# Side-chain swaps in a minibinder against a DUF5655 domain-containing protein

The target is a DUF5655 domain-containing protein from an unclassified Microbacterium.

Target sequence: MDQEPTVEQYLDGKSPEVVALYDRFIELAEGCGPFIYSVNKSAITIKGTRRGFAGVVPGDDHLRGYLDLTRAIGADPRIQRSAPYESRLFVNYFRVTSLDEMDDTFAQWLAEAYEVGRGAHLAGPKQR

Starting binder, the first template: MSVDELYRELVREIREAAKGLPKREDFVRELRKLYEKYRGSPVAKSFLRGVLARILRKIARAKQ

Here is the predicted structure of the unmutated complex.
Amino acid sequence: MDQEPTVEQYLDGKSPEVVALYDRFIELAEGCGPFIYSVNKSAITIKGTRRGFAGVVPGDDHLRGYLDLTRAIGADPRIQRSAPYESRLFVNYFRVTSLDEMDDTFAQWLAEAYEVGRGAHLAGPKQR
Amino acid sequence: MSVDELYRELVREIREAAKGLPKREDFVRELRKLYEKYRGSPVAKSFLRGVLARILRKIARAKQ
């Protein structure tokens, strides 16, 4: 039985600045509500009650990752690309190098992703 | 207990544990109690461990 990597292993050897970027991301995610970690070889992923909604990979001098939203995030230097993903979803890949980039706008994107994690996109507008 | 009910309970208990606490170390102590209470729940354990780890890293950075 293979062991899945741990968050600690992903952070091992990373600069204090990168660890702070990771912790800022997690702090914003915690602000949306509870979630569980599903850490694998590709990323530190986090899941809401219905599905995963985001993942991050600490780099040497940056934090990269993705957010699953019901829309593509428009032009923004933090968003590297967006692509259709599953029905009704878009995966939005991000890269940040400073705490200031994880601002209120970034927090709003993460809140949208959290709602995907709760499965809100499946309940859609039909709940008038 | 559904996962939705568990999540609501966790939010309530974490909020209560943080209430009126002046220092992060006091909050860590309360979170450890919650971790022990929920150690039989993989879902709660996963989340609480993450919160604890983040706060402990923040404390460690503040001491540098």
């Amino acid at each position: 039985m293979d062991q899945e990597p741990t968050v600690e292993q992903y952070l091992d050897g990373k600069s204090p600045e990168v660890v702070a970027l990771y912790d800022r991301f997690i702090e914003l995610a915690e602000g949306c509500g509870p979630f569980i970690y599903s850490v694998n070889k590709s990323a530190i992923t986090i899941k809401g009650t219905r599905r995963g909604f985001a993942g991050v990979v600490p780099g040497d001098d940056h934090l990269r990752g993705y957010l699953d939203l019901t829309r593509a995030i428009g032009a923004d230097p933090r968003i590297q690309r967006s692509a259709p993903y599953e029905s009704r979803l878009f995966v939005n890949y991000f890269r940040v190098t400073s705490l200031d980039e994880m601002d209120d706008t970034f927090a709003q994107w993460l809140a949208e992703a959290y709602e995907v994690g709760r499965g809100a996109h499946l309940a859609g507008p039909k709940q008038r | 207990m559904s996962v939705d009910e568990l999540y609501r309970e966790l939010v309530r208990e974490i909020r209560e544990a943080a209430k009126g606490l002046p220092k992060r170390e006091d909050f860590v102590r309360e979170l450890r109690k919650l971790y022990e209470k929920y150690r039989g729940s993989p879902v709660a354990k996963s989340f609480l461990r993450g919160v604890l780890a983040r706060i402990l890293r923040k404390i460690a950075r503040a001491k540098q």

All structures and outcomes here are computed predictions, and none comes from an assay.

## Aspartate 4 to asparagine and arginine 57 to lysine

Predicted affinity for this variant falls sharply. In the template, binder Arg57 on helix 3 lies against target Leu11 and forms a salt bridge with target Asp23, while binder Asp4 on helix 1 only grazes target Thr49. Lysine keeps the charge but lacks arginine's reach and broad guanidinium group, which may matter here. The variant cannot be placed reliably, however, and neither swap is tested alone.

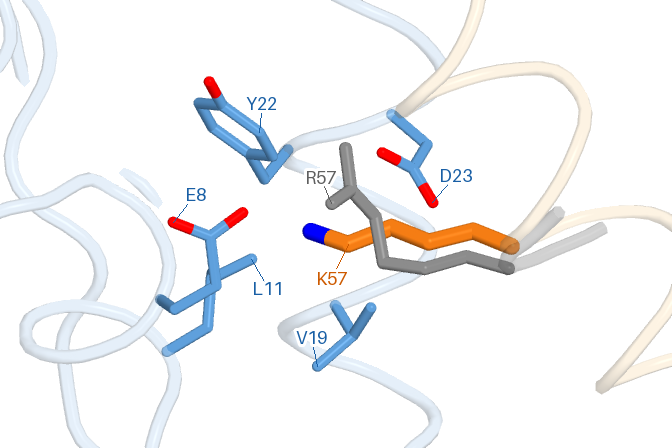
Arginine 57 to lysine overlaid on the template's pose, with the old side chain gray, the new one orange and target residues, including Leu11 and Asp23, blue. Each close-up shows one of several predicted models, with close polar atoms joined by dashes; the text follows the consensus of the predictions, so the two can differ.

## Valine 43 to alanine and arginine 57 to glutamate

If these swaps are made, binding is likely to be far poorer, and no dependable pose emerges. Alanine shortens the side chain that rests on target Ile36. Glutamate puts a negative charge where binder Arg57 pairs with target Asp23, so lost packing and charge repulsion could both contribute.

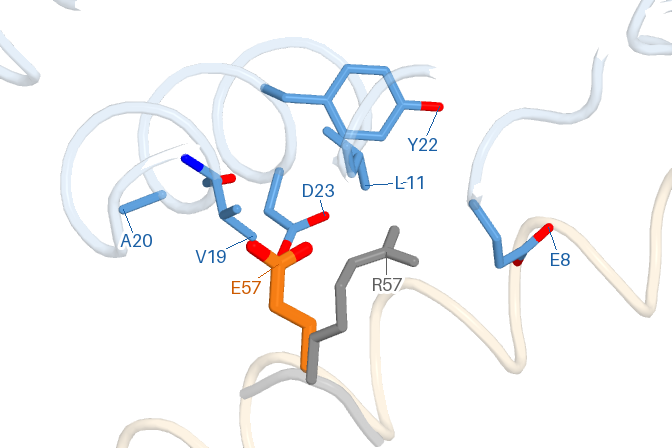
Arginine 57 to glutamate overlaid on the template's pose, near target Leu11, Tyr22 and Asp23.

## Tyrosine 7 to phenylalanine and valine 43 to phenylalanine

Bearing both phenylalanines, the binder is predicted to bind much more strongly. Where binder Val43 reaches only target Ile36, Phe43 spreads across target Pro34, Phe35, Ile36, Gly48 and Thr49. Binder Phe7 gives up the tyrosine's contacts with target Pro34 and Thr49. Elsewhere, binder Tyr38 gains a hydrogen bond to the backbone of target Gly33, while binder Ser46 loses its bond to that of target Tyr37.

Broader aromatic coverage of a largely nonpolar patch is a plausible explanation, although the two swaps cannot be separated. This variant becomes the template.

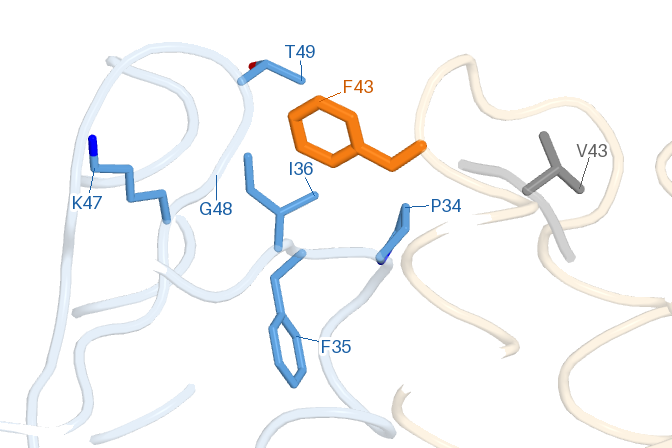
Valine 43 to phenylalanine, with the old binder overlaid on the new pose, near target Pro34, Phe35, Ile36 and Thr49.

## Aspartate 4 to glutamate and serine 46 to asparagine

Following these swaps, the binder is expected to bind more weakly. The longer Glu4 reaches target Thr49. Binder Asn46, replacing a serine that only brushes target Ile36, lies against it and hydrogen-bonds to the backbone of target Tyr37. The pose shifts, bringing binder Phe7 onto the target but breaking the contact of binder Leu34 with target Glu30 and the bond from binder Tyr38 to target Gly33. These helix 2 losses may outweigh the gains, and the template is kept.

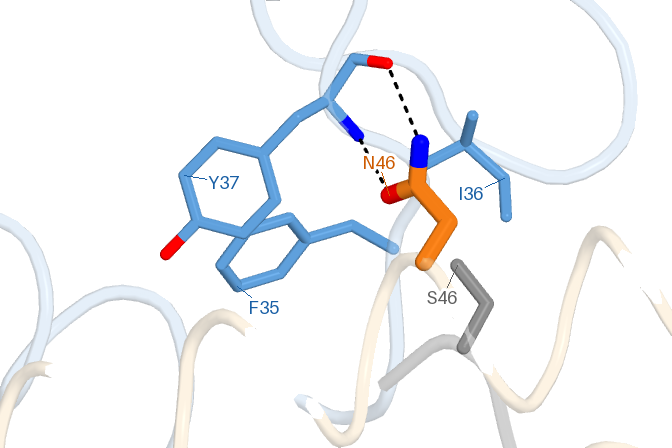
Serine 46 to asparagine beside target Phe35, Ile36 and Tyr37.

## Tyrosine 38 to serine, phenylalanine 43 to tyrosine, phenylalanine 47 to methionine and arginine 57 to glutamine

The binder bearing these swaps is predicted to stick far worse than the template, and its placement is uncertain. In the template, binder Tyr38, Phe43 and Phe47 all gather around target Pro34. Removing two rings and adding a hydroxyl to the third probably disrupts that packing, while neutral glutamine cannot keep the salt bridge to target Asp23.

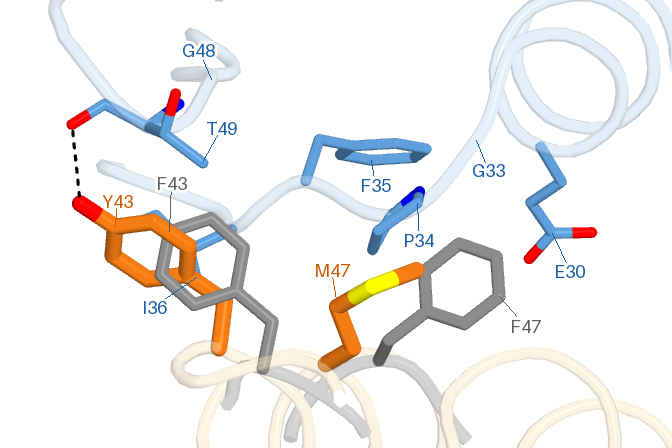
Phenylalanine 43 to tyrosine and phenylalanine 47 to methionine, near target Glu30, Pro34, Phe35 and Ile36.

## Valine 3 to leucine, aspartate 4 to glutamate, serine 46 to asparagine and valine 51 to methionine

With these swaps, computed binding comes out stronger than for the template. Binder positions 3 and 4, previously without stable contact, now both meet target Thr49, and binder Glu4 adds a hydrogen bond to it and a salt bridge to target Arg118. Binder Asn46 bonds to the backbone of target Tyr37, and binder Met51 touches target Glu30 as the valine does. The pose shifts, trading helix 2 contacts for packing of binder Phe7 on target Pro34, Phe35 and Ile36.

The Glu4 and Asn46 pair is unfavorable by itself, so the difference lies with Leu3, Met51 or both. The longer leucine may help seat helix 1. All four swaps pass into the new template.

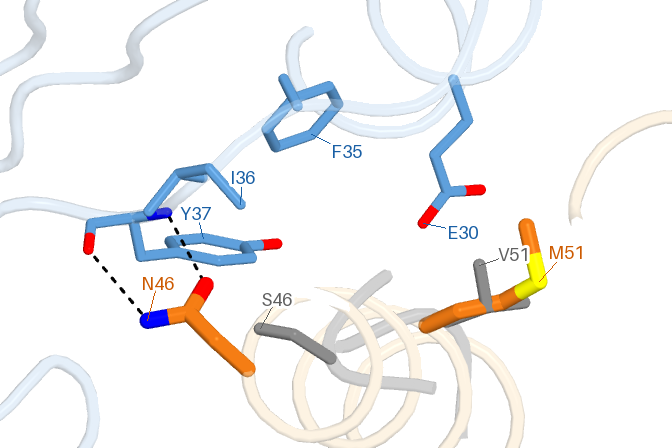
Serine 46 to asparagine and valine 51 to methionine, near target Glu30, Ile36 and Tyr37.

## Leucine 3 to phenylalanine, glutamate 4 to aspartate, leucine 10 to glutamine and arginine 54 to glutamate

Predicted affinity for this variant drops steeply. In a shifted pose, binder positions 3 and 4 leave target Thr49, and binder positions 7 and 10 leave target Pro34. The salt bridges from binder Arg54 to target Glu27 and Glu30 disappear. Its replacement hydrogen-bonds to target Tyr22 and Tyr37 but sits near the like charge of target Asp23, probably a poor exchange on this acidic surface.

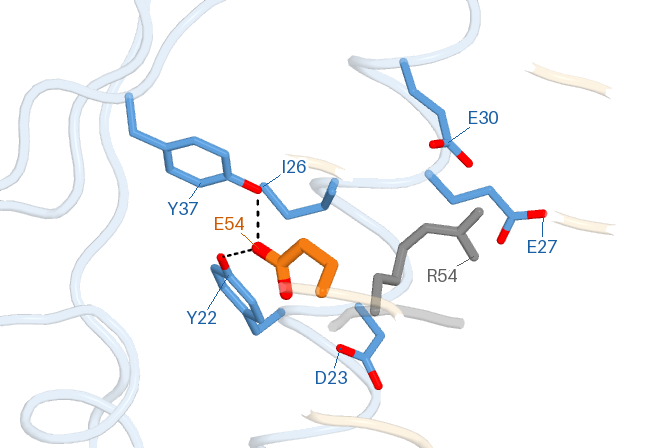
Arginine 54 to glutamate among target Tyr22, Asp23, Glu27, Glu30 and Tyr37.

## Arginine 24 to aspartate and glycine 40 to asparagine

If these swaps are made, binding is expected to be much poorer. Neither binder position, in helix 2 and a loop respectively, holds a lasting target contact before or after, so direct contacts do not explain the result. Binder Leu3 and Glu4 nevertheless lose their packing on target Thr49, which suggests an indirect effect on how the helices sit.

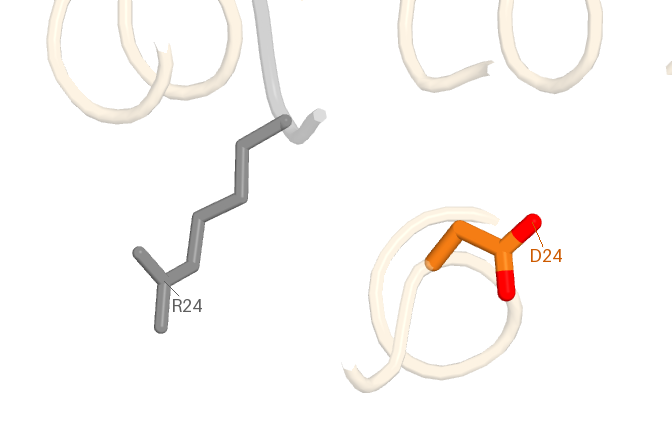
Arginine 24 to aspartate, with the old binder overlaid on the new pose and no target residue near enough to draw.

## Leucine 3 to tyrosine, phenylalanine 43 to histidine, phenylalanine 47 to tyrosine and arginine 54 to isoleucine

Bearing these swaps, the binder is modelled to bind far less strongly, with no reliable pose. More polar side chains replace the hydrophobic ones that meet target Pro34, Phe35, Ile36 and Thr49, and isoleucine cannot form salt bridges with target Glu27 and Glu30. Any of these changes could contribute.

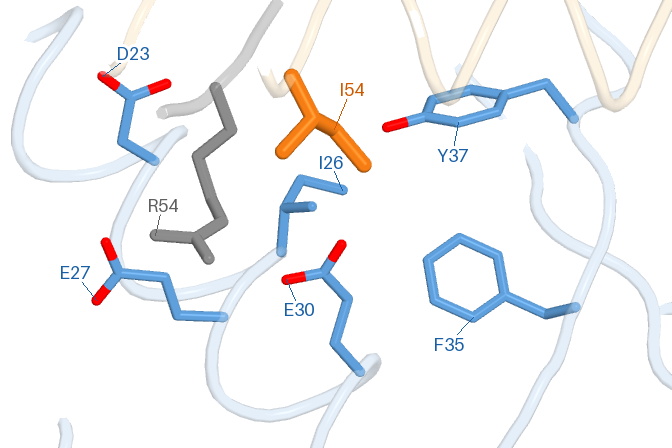
Arginine 54 to isoleucine near target Asp23, Ile26, Glu27 and Glu30.

## Glutamate 4 to leucine, phenylalanine 7 to leucine, arginine 54 to phenylalanine and arginine 61 to phenylalanine

Following these swaps, predicted binding is much weaker, and the binder has no clear placement. Nonpolar residues replace the salt-bridge partners of target Arg118 (binder Glu4), Glu27 and Glu30 (binder Arg54), and Asp23 (binder Arg61). Binder position 7 also loses the ring that spans target Pro34 and Thr49. The added hydrophobic surface apparently does not compensate.

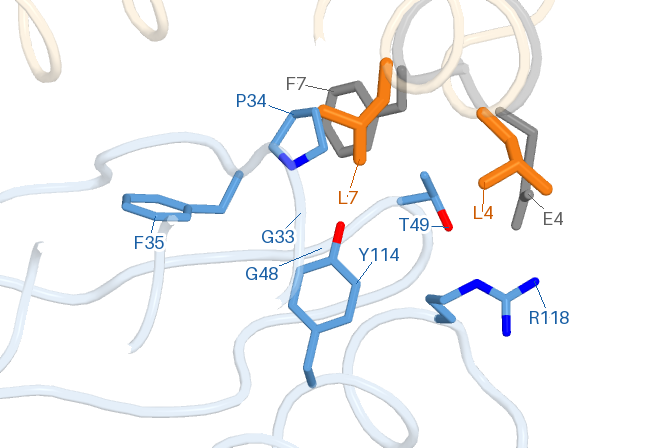
Phenylalanine 7 to leucine and glutamate 4 to leucine overlaid on the template's pose, near target Pro34, Thr49 and Arg118.

## Phenylalanine 27 to leucine and phenylalanine 43 to valine

The binder bearing Leu27 and Val43 is expected to stick much worse than the template. Val43 touches target Pro34, Phe35 and Ile36, whereas Phe43 in this template meets only Ile36, but binder Leu3, Glu4 and Phe7 all lose packing. Binder position 27 has no stable target contact in either form. One or both rings may help hold helix 1 in place.

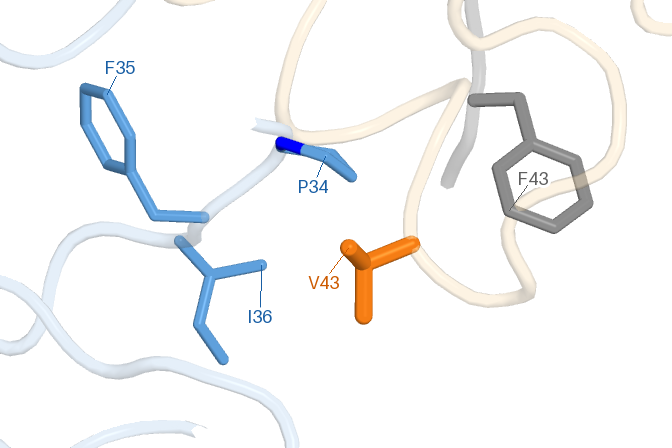
Phenylalanine 43 to valine, with the old binder overlaid on the new pose, beside target Pro34, Phe35 and Ile36.

## Valine 11 to glycine and methionine 51 to valine

With Gly11 and Val51, computed binding comes out about equal to the template's. The glycine only skims target Pro34, on which binder Val11 rests, and binder Phe7 loses touch with target Gly48. Binder Val51 keeps the contact with target Glu30. Unless the swaps offset each other, neither template side chain seems essential. The template is unchanged.

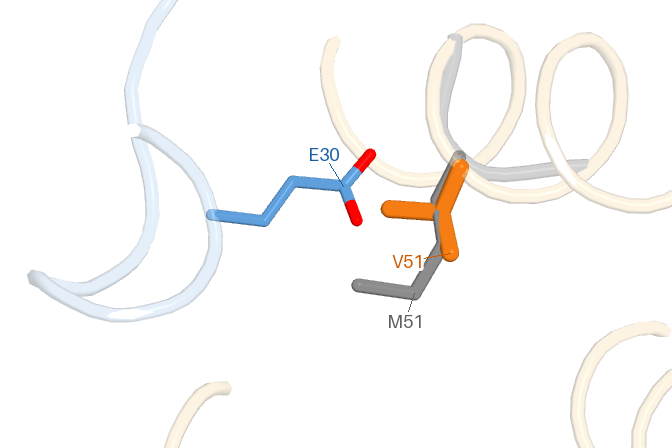
Methionine 51 to valine beside target Glu30.

## Glutamate 4 to leucine and asparagine 46 to leucine

Predicted affinity for the double leucine variant goes down sharply. Binder Leu4 loses the glutamate's links to target Thr49 and Arg118. Binder Leu46 still touches target Ile36, but its side chain cannot hydrogen-bond to the backbone of target Tyr37. The pose shifts and binder Leu3 and Phe7 lose packing, suggesting that the polar links help position the nonpolar contacts.

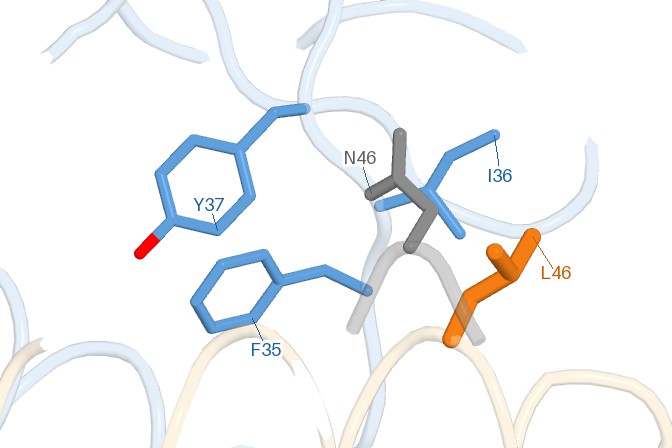
Asparagine 46 to leucine beside target Phe35, Ile36 and Tyr37.

## Leucine 3 to aspartate, leucine 10 to alanine, glycine 50 to alanine and arginine 57 to glutamine

If these swaps are made, binding is likely to be far poorer, and the modelled pose is unreliable. The binder gives up the leucines that cover target Thr49 and Pro34, along with a salt bridge to target Asp23. Alanine might also crowd the spot where binder Gly50 passes close to target Glu30 and Tyr37.

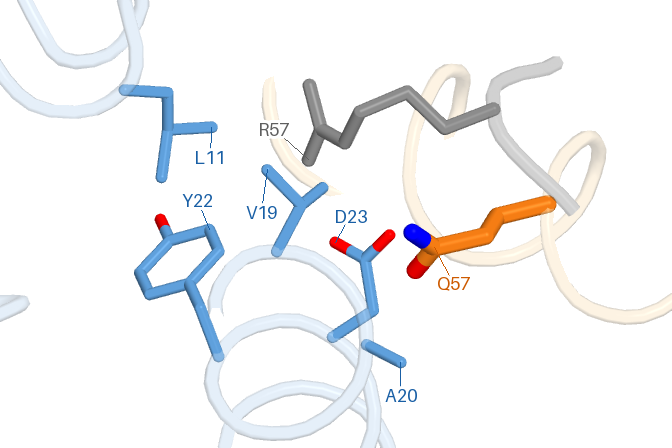
Arginine 57 to glutamine overlaid on the template's pose, near target Leu11, Tyr22 and Asp23.

## Phenylalanine 7 to methionine and arginine 54 to lysine

Bearing Met7 and Lys54, the binder is predicted to bind much less strongly. Binder Phe7 covers target Pro34, Phe35, Ile36, Gly48 and Thr49, but methionine retains only Pro34. Lysine keeps the salt bridge to target Glu30 while losing target Ile26 and Glu27. Preserving hydrophobicity and charge is apparently not enough, and the flat ring, the guanidinium group or both seem to matter.

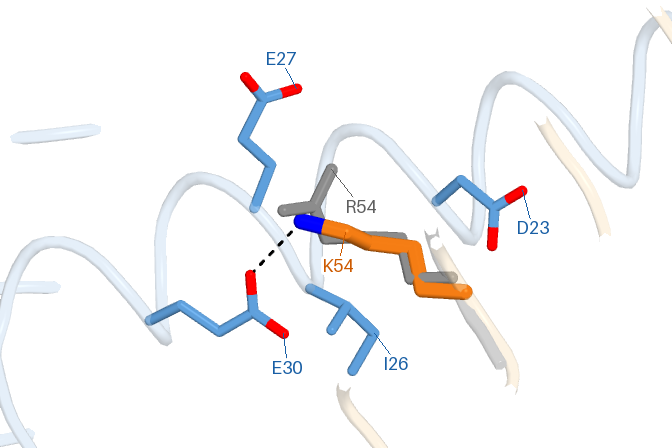
Arginine 54 to lysine near target Asp23, Ile26, Glu27 and Glu30.

## Leucine 3 to isoleucine and asparagine 46 to glutamate

Following these swaps, the binder is expected to bind far more weakly. Its beta-branched Ile3 does not keep the contact with target Thr49. Binder Glu46 stays on target Ile36 but loses the bond to the backbone of target Tyr37, perhaps because a carboxylate lacks the amide's hydrogen-bond donor. The pose shifts, and binder Glu4 and Phe7 lose packing too.

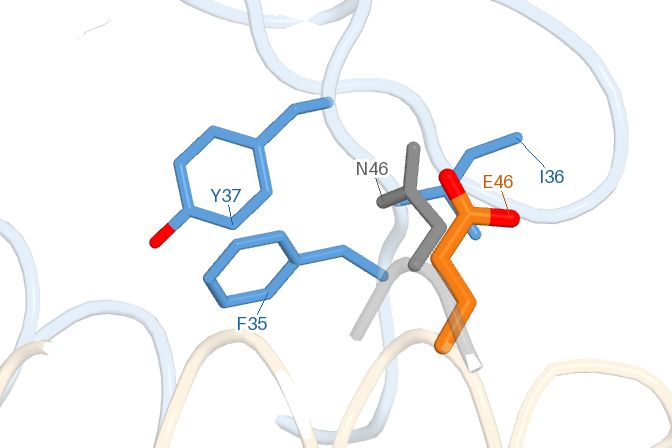
Asparagine 46 to glutamate beside target Phe35, Ile36 and Tyr37.

## Phenylalanine 47 to tryptophan and arginine 61 to phenylalanine

The binder bearing Trp47 and Phe61 is predicted to stick far worse than the template and cannot be placed with confidence. Tryptophan may be too bulky where binder Phe47 fits against target Glu30, Pro34 and Phe35. Replacing binder Arg61 also removes a charge partner of target Asp23, so the cause remains ambiguous.

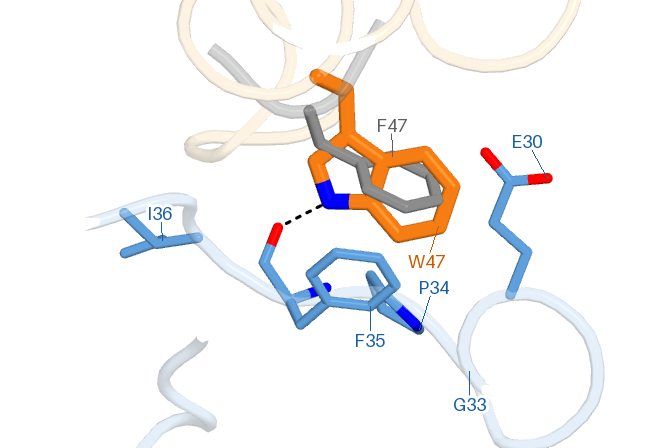
Phenylalanine 47 to tryptophan near target Glu30, Pro34 and Phe35.

## Valine 11 to alanine and arginine 61 to lysine

With Ala11 and Lys61, computed binding comes out much weaker than for the template, without a dependable pose. Alanine trims the side chain on target Pro34, but an earlier variant tolerates glycine there, making lysine the likelier cause. It may fail to reproduce the way binder Arg61 lies over target Ala20 and pairs with target Asp23.

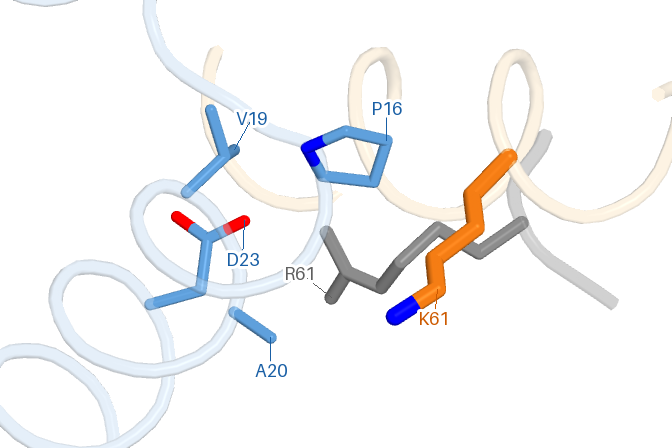
Arginine 61 to lysine near target Pro16, Val19, Ala20 and Asp23.

## The resulting design and the target's preferences

Best design overall: MSLEELFRELVREIREAAKGLPKREDFVRELRKLYEKYRGSPFAKNFLRGMLARILRKIARAKQ

This binder carries Leu3, Glu4, Phe7, Phe43, Asn46 and Met51 in place of the starting residues. Its interface is confidently modelled, and its predicted binding is far better than that of the starting binder.

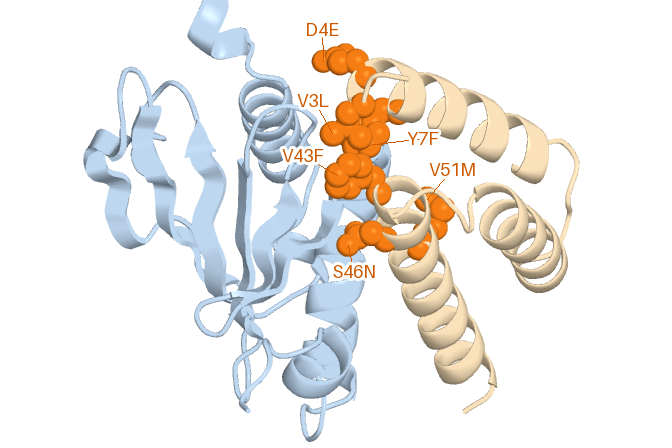
The final complex, with the target pale blue, the binder pale orange and the side chains that differ from the start as orange spheres.

The predictions favor hydrophobic cover for target Pro34, Phe35 and Ile36, supplied by binder Phe7, Phe43 and Phe47 with Leu10 alongside. Around that patch, they favor a combination of binder Leu3 on target Thr49, binder Glu4 reaching target Thr49 and Arg118, and the amide of binder Asn46 bonding to the backbone of target Tyr37. The target's acidic helix, bearing Asp23, Glu27 and Glu30, is best matched by binder arginines 54, 57 and 61, supported by Lys58. Binder positions 11 and 51 appear more tolerant.

Because every variant combines swaps, these preferences are inferences. The predictions argue against replacing the interface arginines, even with lysine, changing the size or polarity of the interface phenylalanines, or making binder positions 4 and 46 nonpolar. They also call for care at binder positions 24, 27 and 40, where swaps away from the interface accompany lost helix 1 contacts.